Student: How does an antibody grip a site made largely of glutamines, aspartates and exposed backbone, all of which water can already satisfy? The target is a phosphotransferase system IIA component from Vibrio, and the binder is an antibody Fv.

Target sequence: MVIQFKSGKIILTPHEVVVRLGDTNFATLQADADMITLMTNGANIMIANGSGSKWSIKLDDETQLQTIAQTLGCDVL

Starting binder: VH: QVQLVQSGAEVKKPGASVKVSCKASGYTFGNSVVHWVRQAPGQGLEWMGYIFPTRGNTKYNEKFRGKATMTSDTSASTAYMELSSLRSDDTAVYYCARGSHGKRSFAYWGQGTTVTVSS VL: DIVMTQSPSTLSASVGDRVTITCKASQDINKYLAWYQQKPGKAPKLLISDATTLQSGVPSRFSGSGSGTEFTLTISSLQPDDFATYFCQQYRSEVSTFGQGTKLEIK

Predicted structure:
């Protein structure tokens, strides 16, 4: 599944997320689904907290956040 | 302590329908996918599909499309599965189940609901 | 659908034996395989996720190995509580499938 958002695109499988930033994919972020935390209530932030890397991105809206939650099987905080 | 408690056993005649409930506690119900799994007598396990309660979105195993309808009531923290046009081969134990965070292996199971379809 | 094939279908063993159950996938499922134990009248219990990760509270005599298409569950020293039916599950795809089961019986 691919989600287009303001900062690039998000590529989802049931097991991982890949974020490609910008039109030219100038940066790529990756995390396994079990490393993802989703924050709602107006924040709409996806946080990856792995043993070797940590990152966060702001999503455009809650619909994108809920699509990620459903696809990865992640809880929303 | 995630807990899934299912409704009691049902005995039905062919052609009837049945609605099995799965009441959840120990987590925010609407924010996690609830799976349904069936097990016919003496048989293995079959994944039937899931519901994502916050959006009401479902995914069905094609085998059960048209047979099973999955719904939820977030105010009651309860998932439901309705089986329509029951036949004797719908006799099985039906489980609700939930994965741990970010996984689709099932760490949490309801106790099961036996549905018996007999003349 | 990804077909999961377990072997053997029935296994007779004695307390203290080392037993191995095999699960083969019809296509590559990476590490996305779980093992379950089920006793009569009870829901399945998750033993192992992601092929090798032992679930909390599961005795260390249980171990899993494999990746891709071939996976094994090993019980290093069989205990009386281990006589049950064992299932593998693939969850690589959104449509999850289970093996047909292996019944582990007392010899």
């Amino acid at each position: 599944m691919v989600i287009q958002f303001k900062s690039g695109k998000i590529i989802l499988t049931p097991h991982e997320v890949v974020v490609r930033l910008g039109d030219t994919n100038f940066a790529t972020l990756q995390a396994d689904a079990d490393m993802i935390t989703l924050m709602t209530n107006g924040a709409n932030i996806m946080i990856a907290n792995g043993s070797g890397s940590k990152w966060s991105i702001k999503l455009d809206d809650e619909t994108q956040l809920q699509t990620i939650a459903q696809t990865l099987g992640c809880d929303v905080l | 302590q995630v807990q899934l408690v299912q409704s009691g056993a049902e005995v039905k005649k062919p052609g009837a329908s049945v609605k099995v409930s799965c009441k959840a506690s120990g987590y925010t119900f609407g924010n996690s996918v609830v799976h349904w799994v069936r097990q016919a007598p003496g048989q293995g396990l079959e994944w039937m599909g899931y519901i994502f309660p916050t959006r009401g979105n479902t995914k069905y195993n094609e085998k059960f499309r048209g047979k099973a309808t999955m719904t939820s009531d977030t105010s009651a923290s309860t998932a439901y599965m309705e089986l329509s046009s029951l036949r004797s081969d719908d006799t099985a134990v039906y489980y609700c189940a939930r994965g741990s965070h970010g996984k689709r292996s099932f760490a949490y199971w309801g106790q099961g609901t036996t549905v018996t379809v007999s003349s | 659908d990804i077909v999961m094939t377990q072997s053997p279908s029935t296994l007779s063993a004695s307390v203290g034996d080392r037993v191995t159950i095999t699960c083969k996938a019809s296509q590559d499922i990476n590490k996305y395989l779980a093992w379950y134990q089920q006793k009569p009248g009870k829901a399945p219990k998750l033993l192992i996720s992601d092929a090798t990760t032992l679930q909390s509270g599961v005795p260390s005599r249980f171990s899993g190995s494999g990746s891709g298409t071939e996976f094994t569950l090993t019980i290093s020293s069989l205990q009386p509580d281990d006589f049950a039916t064992y299932f593998c599950q693939q969850y690589r795809s959104e449509v999850s499938t289970f093996g047909q089961g292996t019944k582990l019986e007392i010899k």

Tutor: It has to replace that water with well-placed partners. Here the structures, like the effects of each mutation, are inferred by computer prediction rather than measured. HC and LC mark the binder's heavy and light chains, unprefixed residues are the target's, and numbering is sequential along each chain.

At the start, CDR-H2 lies against the target helix carrying Q66 and Q70. CDR-H1 and CDR-H3 meet the loop from G73 to V76, CDR-H3 also reaches D34, and the light chain meets H15.

Student: With the start as the running best, does HC Y50V + HC G102R + HC R104D + LC Y32R weaken binding?

Tutor: Yes, it is predicted to, greatly. In the start, HC Y50 rests on Q70, HC G102 hydrogen-bonds to G73 backbone to backbone, HC R104 bonds to the backbone of Q70 and T71, and LC Y32 lies against H15. The candidate cannot be placed reliably, and no single mutation can take the blame.

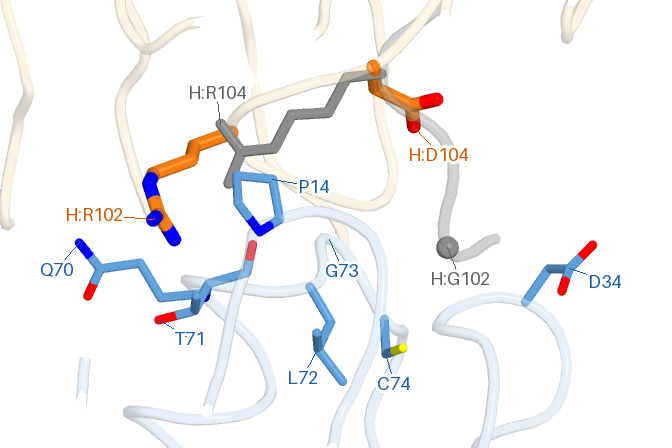
HC G102R and HC R104D are overlaid on the earlier pose near D34, Q70, T71 and G73, with old side chains gray, new ones orange and target residues blue. Only one of the repeated predictions is pictured each time, with dashes for its possible hydrogen bonds; the text follows the consensus of the predictions, so the two can differ.

Student: Is the HC G102T variant going to bind the target worse?

Tutor: Yes, far worse in the prediction, with no dependable binding geometry. Glycine can adopt backbone shapes that a branched residue like threonine resists, and the close approach to G73 may need that freedom.

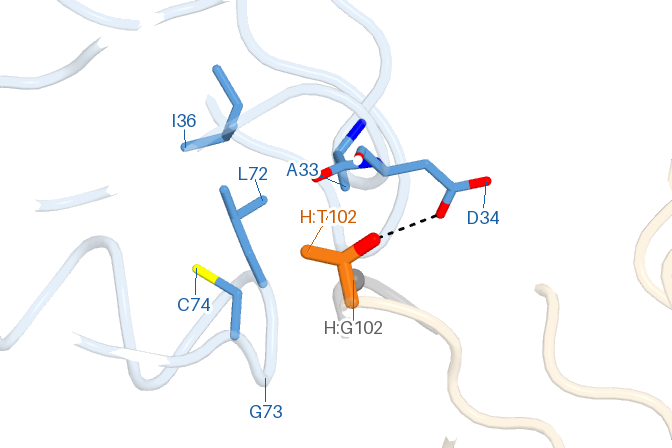
HC G102T is shown with target D34, I36, G73 and C74.

Student: Suppose HC R55I is introduced. What happens to binding?

Tutor: Probably little change, so the start remains the running best. Isoleucine keeps arginine's contact with Q66 but gives up its hydrogen bond to T67, while HC R104 picks up contact with P14. That suggests the T67 bond is dispensable.

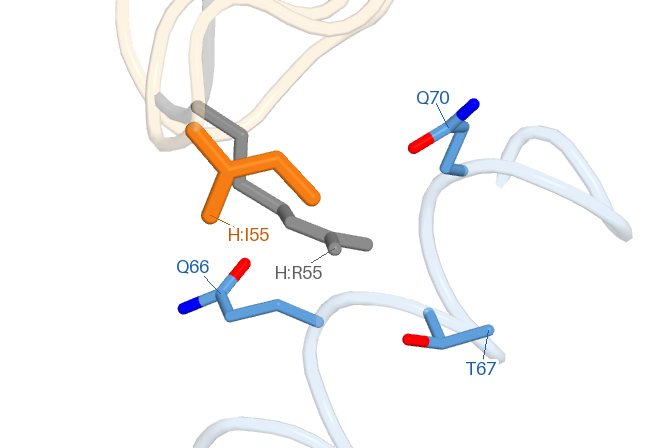
HC R55I is shown with target Q66, T67 and Q70.

Student: What's LC Y91M likely to do to binding?

Tutor: Diminish it sharply, by the prediction. LC Y91 lies against H15 and hydrogen-bonds to it through its own backbone. Methionine has the same backbone, yet the candidate's placement is uncertain, so the ring may help hold this loop in position.

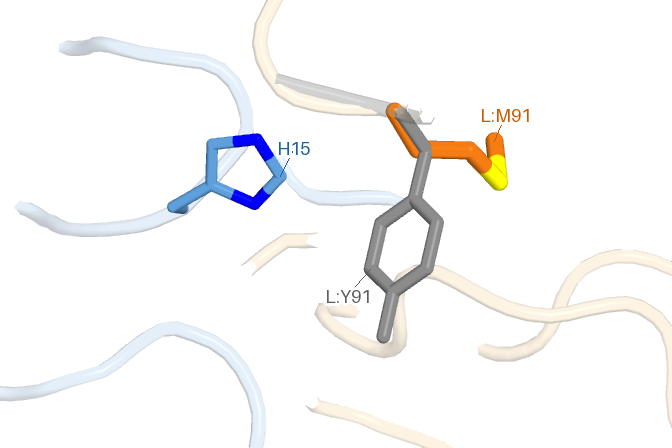
LC Y91M is overlaid on the earlier pose beside target H15.

Student: Is complex formation favoured or disfavoured by HC G102K?

Tutor: Disfavoured in the model, though less severely than with threonine. Again, no trustworthy structure shows whether the G73 bond survives. Lysine's flexible, unbranched chain may be easier to accommodate, but glycine beats both.

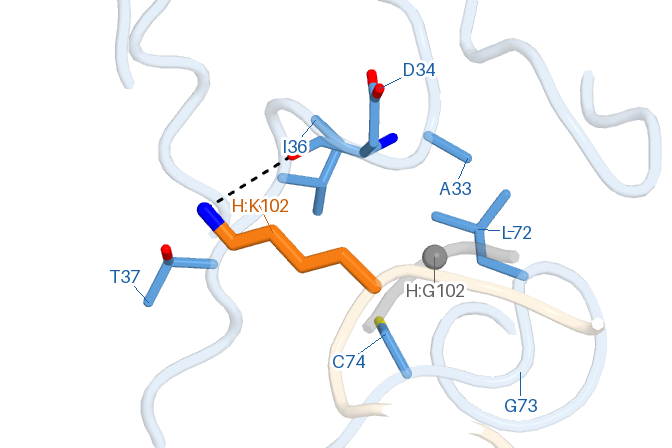
HC G102K is shown with target D34, I36, T37 and G73.

Student: Does HC N57L + HC S100D + HC K103R + LC K31T weaken binding?

Tutor: Yes, predicted binding falls steeply. Beforehand, HC N57 hydrogen-bonds to Q70 and HC K103 forms a salt bridge with D34, while HC S100 only grazes G73, as LC K31 does D32. Leucine cannot make asparagine's bond, and an added aspartate may be unwelcome at an acidic site. Without a reliable pose or separate mutations, those remain guesses.

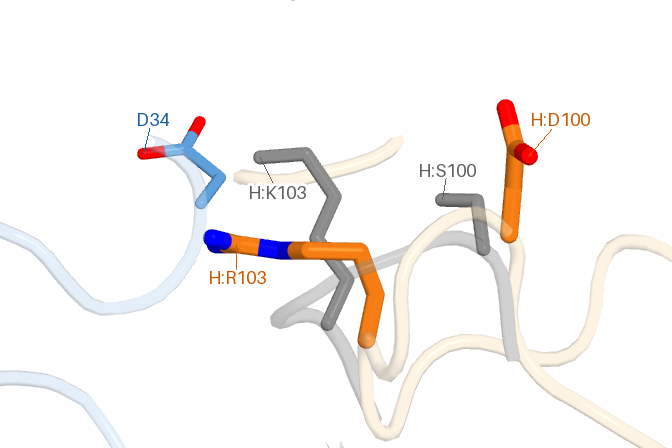
HC K103R and HC S100D are overlaid on the earlier pose near target D34.

Student: Is HC R104T going to bind worse?

Tutor: Yes, it is expected to bind much worse. Arginine reaches the backbone of Q70 and T71, near the end of the helix. The candidate has no clear docking position, and threonine is plausibly too short to span that gap.

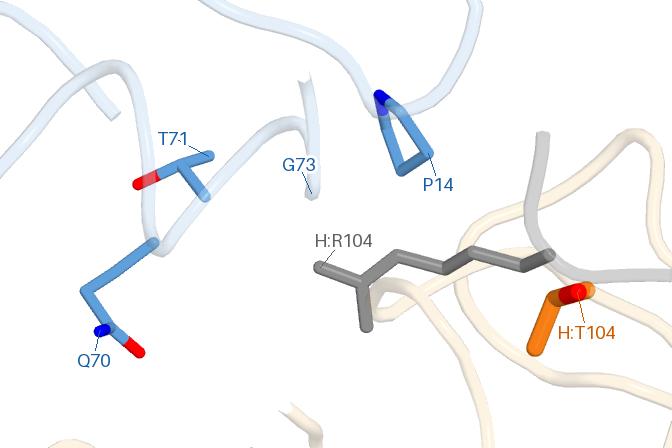
HC R104T is shown with target P14, Q70, T71 and G73.

Student: Suppose the binder carries HC N31V + HC R55L + LC Y32H + LC Y91Q. What happens?

Tutor: Binding is predicted to weaken a great deal, leaving the pose unresolved. Valine cannot reproduce the hydrogen bond from the HC N31 side chain to the V76 backbone, and both tyrosines against H15 are replaced. HC R55L, beside Q66, resembles the tolerated isoleucine, which makes it a less likely culprit.

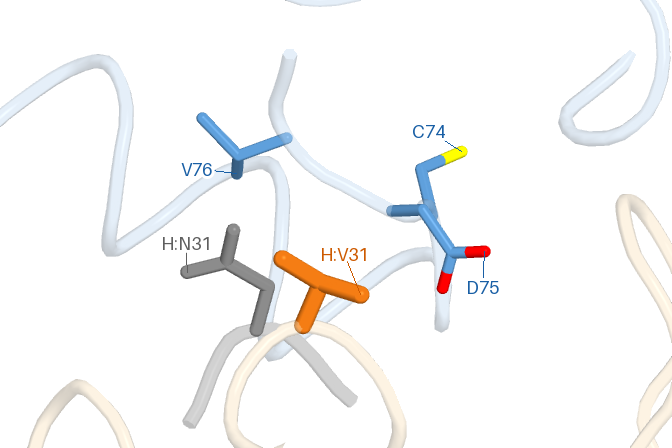
HC N31V is overlaid on the earlier pose near target C74, D75 and V76.

Student: What's HC S32G likely to do?

Tutor: Greatly diminish the modelled binding. Serine's hydroxyl hydrogen-bonds to D75. Glycine removes that group and also loosens the backbone, and with no credible pose the two effects cannot be separated.

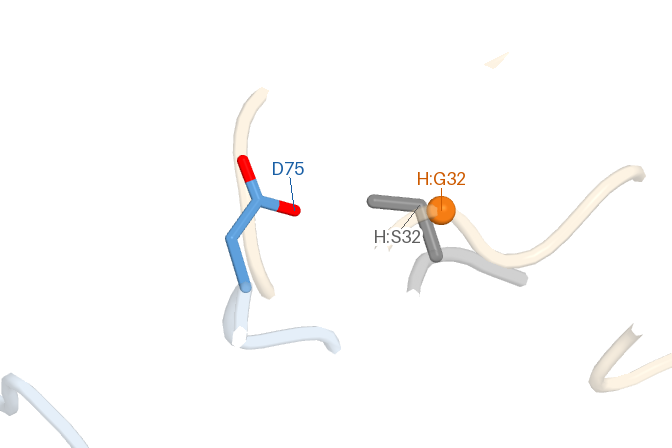
HC S32G is overlaid on the earlier pose beside target D75.

Student: Is the complex favoured or disfavoured by LC Y32Q?

Tutor: Strongly disfavoured, as computed. Tyrosine offers H15 a broad aromatic surface. Glutamine's contacts cannot be assigned, but the result suggests that a flexible polar chain is a poor substitute.

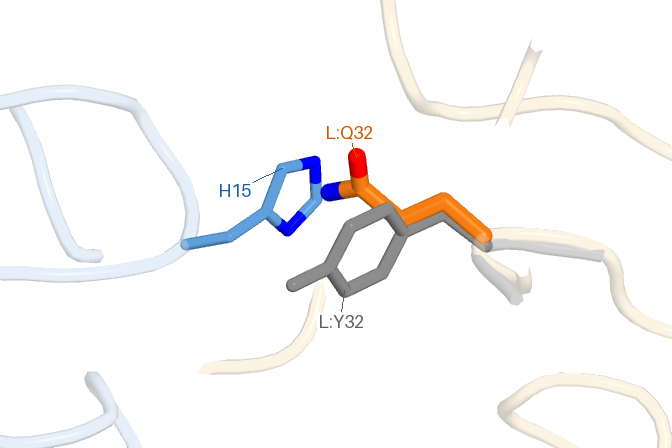
LC Y32Q is overlaid on the earlier pose beside target H15.

Student: Does a hydrophobic residue there, LC Y32I, weaken binding?

Tutor: Yes, the predicted loss is again large and the placement uncertain. Since neither a polar nor an aliphatic residue replaces tyrosine, I infer that its flat ring is what suits H15.

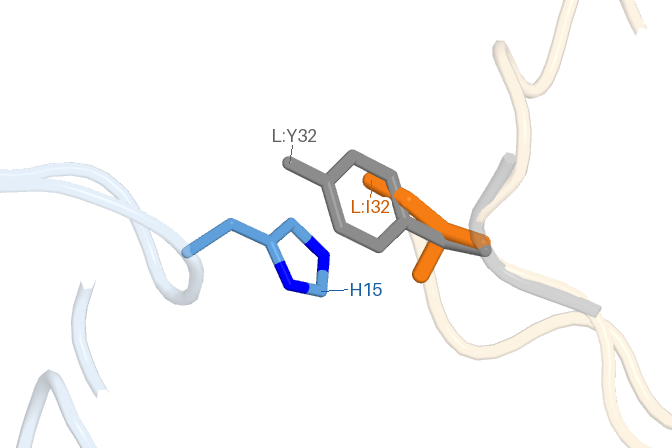
LC Y32I is overlaid on the earlier pose beside target H15.

Student: Is HC N31W + HC H101F + HC R104N + LC Y32S going to bind worse?

Tutor: Yes, far worse in the model, with no settled pose. HC H101 nestles against D34, C74 and D75 and hydrogen-bonds to the backbone of I36 and D75, which phenylalanine's ring cannot do. The candidate also puts bulk by V76, shortens the side chain reaching T71 and removes a ring from H15. Any of these could contribute.

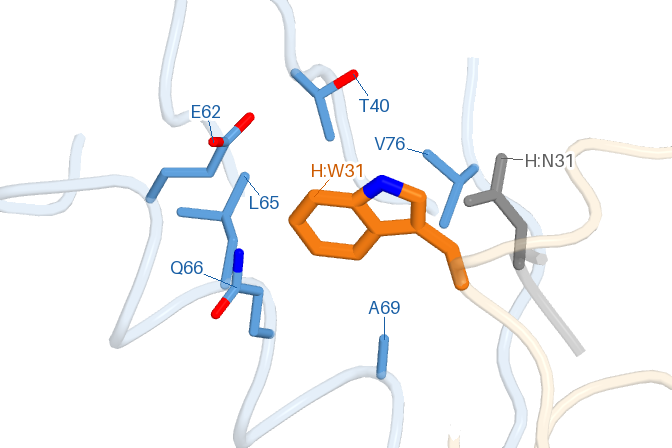
HC N31W is shown with target L65, Q66, A69 and V76.

Student: Suppose HC S32E goes in. What happens to binding?

Tutor: It is expected to weaken severely, so the running best is still the start. The hydroxyl that bonds to D75 becomes a longer, negatively charged group. Repulsion or crowding is plausible, though the structure is too uncertain to show either.

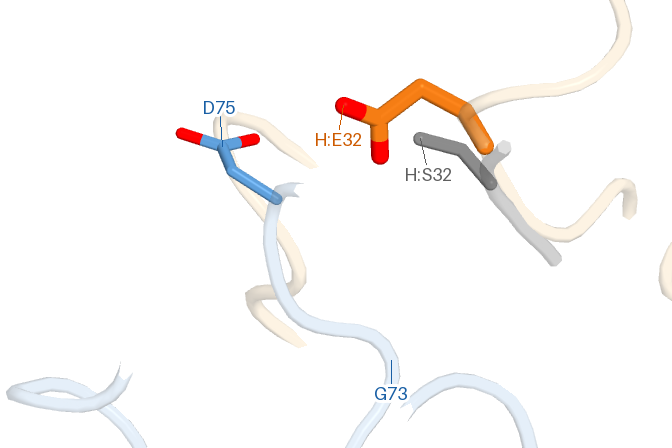
HC S32E is shown with target G73 and D75.

Student: What's HC T54S likely to do?

Tutor: Enhance predicted binding greatly, and this candidate becomes the running best. Threonine only brushes Q66, whereas serine hydrogen-bonds to it. Dropping the methyl group may let the hydroxyl turn toward the glutamine.

Elsewhere, HC H101 gains hydrogen bonds to the D34 backbone and the D75 side chain, while HC S32 loses its bond to D75 and HC R104 its bond to the Q70 backbone. So the gain may not be purely local, and HC S32 may matter for its size or the loop's shape as much as for that bond.

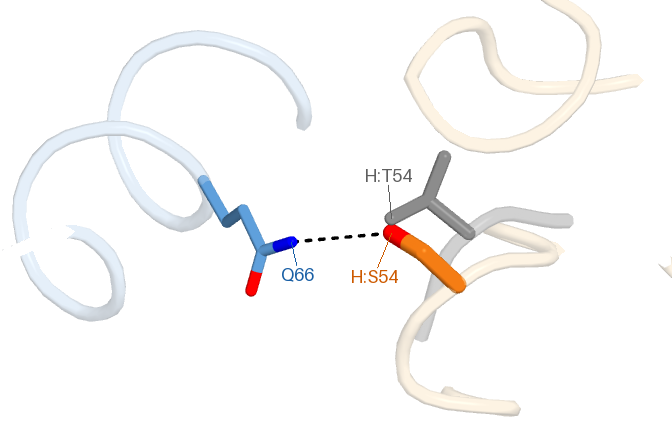
HC T54S is shown with target Q66.

Student: With HC T54S carried forward, is complex formation favoured or disfavoured by HC R98F?

Tutor: Heavily disfavoured, according to the prediction. Arginine forms a salt bridge with D75. The candidate has no reliable pose, but phenylalanine presumably leaves that carboxylate without its countercharge.

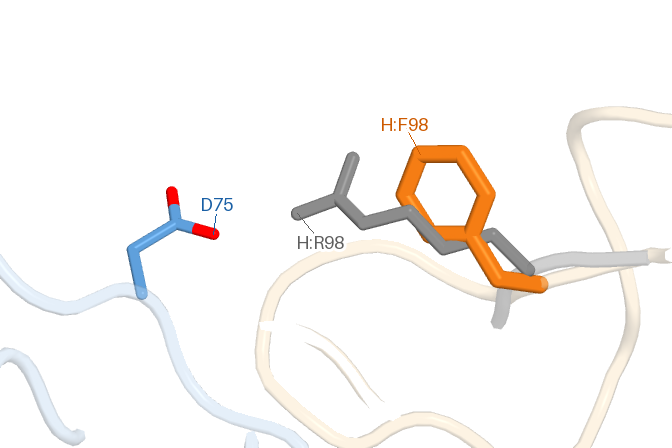
HC R98F is overlaid on the earlier pose beside target D75.

Student: Does HC V33N weaken binding?

Tutor: No, it is predicted to strengthen it, and it joins HC T54S in the running best. Valine simply rests against Q70, whereas asparagine hydrogen-bonds to its backbone. HC N31 also gains a bond to Q66. A small amide seems to suit this spot because it gives exposed backbone a partner.

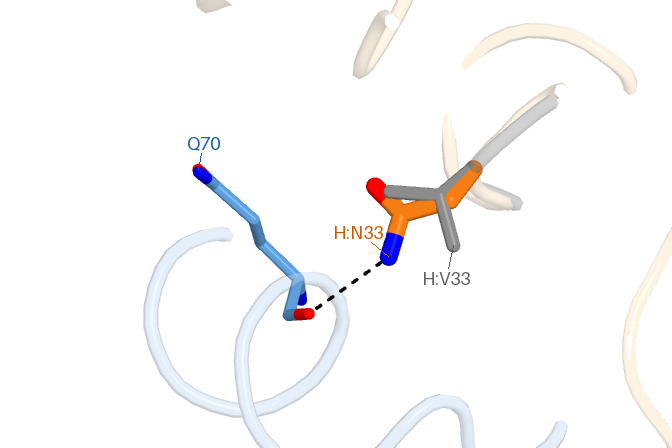
HC V33N is shown with target Q70.

Student: Is a candidate adding HC T28N + HC R55L + HC R104F + LC R92E going to bind worse?

Tutor: No, better in the prediction, and all four mutations enter the running best. HC N28 hydrogen-bonds to the backbone of V76, a residue that threonine hardly reaches. HC F104 gives up arginine's bond to the T71 backbone, keeps the P14 contact and spreads over T71, L72 and G73. HC L55 still leans on Q66, and LC E92 retains the bond from its own backbone to H15.

No one mutation can be credited. Still, given threonine's poor showing, HC position 104 appears to need size more than positive charge.

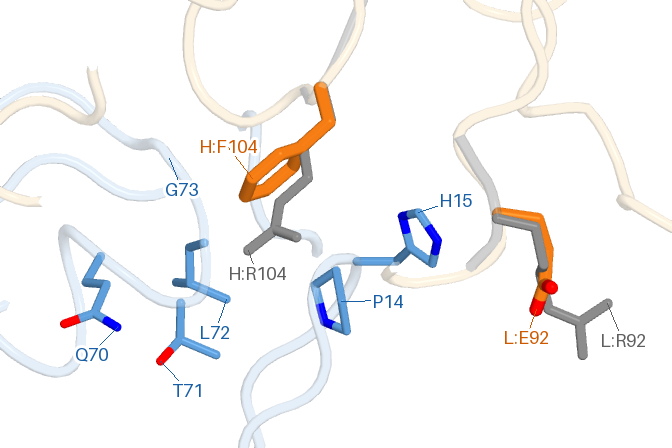
HC R104F and LC R92E are shown with target P14, H15, T71, L72 and G73.

Student: Suppose HC N31D + HC Y50R + HC F52I + HC G102R is added. What happens?

Tutor: Modelled binding weakens drastically, so the running best stands. There, HC N31 bonds to Q66, HC Y50 bonds to and rests on Q70, HC F52 covers Q66, A69 and Q70, and HC G102 pairs with G73. The new contacts cannot be read with confidence. Losing the glycine is a suspect, given the single mutations there, but stripping aromatic rings from the helix may also cost.

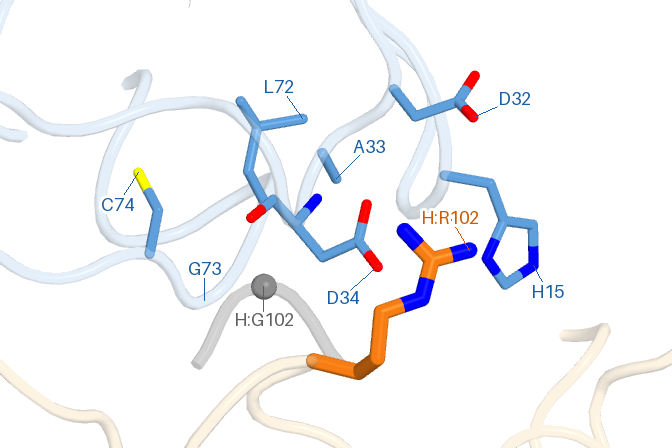
HC G102R is overlaid on the earlier pose near target H15, D34 and G73.

Student: Which design is best overall?

Tutor: The one with HC T28N + HC V33N + HC T54S + HC R55L + HC R104F + LC R92E. It is predicted to bind far better than the start, with a confidently modelled interface.

Its sequence: VH: QVQLVQSGAEVKKPGASVKVSCKASGYNFGNSNVHWVRQAPGQGLEWMGYIFPSLGNTKYNEKFRGKATMTSDTSASTAYMELSSLRSDDTAVYYCARGSHGKFSFAYWGQGTTVTVSS VL: DIVMTQSPSTLSASVGDRVTITCKASQDINKYLAWYQQKPGKAPKLLISDATTLQSGVPSRFSGSGSGTEFTLTISSLQPDDFATYFCQQYESEVSTFGQGTKLEIK

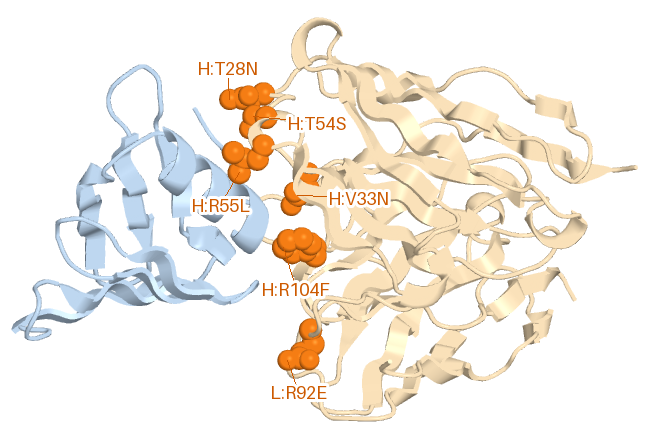
The whole final complex is shown with the target pale blue, the binder pale orange and side chains that differ from the start as orange spheres.

Student: So what does this target want from a binder?

Tutor: Along the helix, the predictions favour small polar side chains: serine at HC 54 for Q66 and asparagine at HC 33 for the Q70 backbone. At the target's loop they favour arginine at HC 98 against D75, serine at HC 32 and glycine at HC 102 against G73. Near H15 they favour tyrosines at LC 32 and LC 91. HC 104 seems to need a large side chain, arginine or phenylalanine, while HC 55 tolerates an aliphatic one.

The best design also uses HC Y50, HC F52 and HC N57 around Q70, HC N28 and HC N31 by V76, HC H101 between D34 and D75, and HC K103 against D34, though no candidate changes any of these alone.

The predictions argue against adding a side chain at HC 102, shortening HC 104, removing either light-chain ring near H15, putting glycine or glutamate at HC 32, or depriving D75 of its arginine.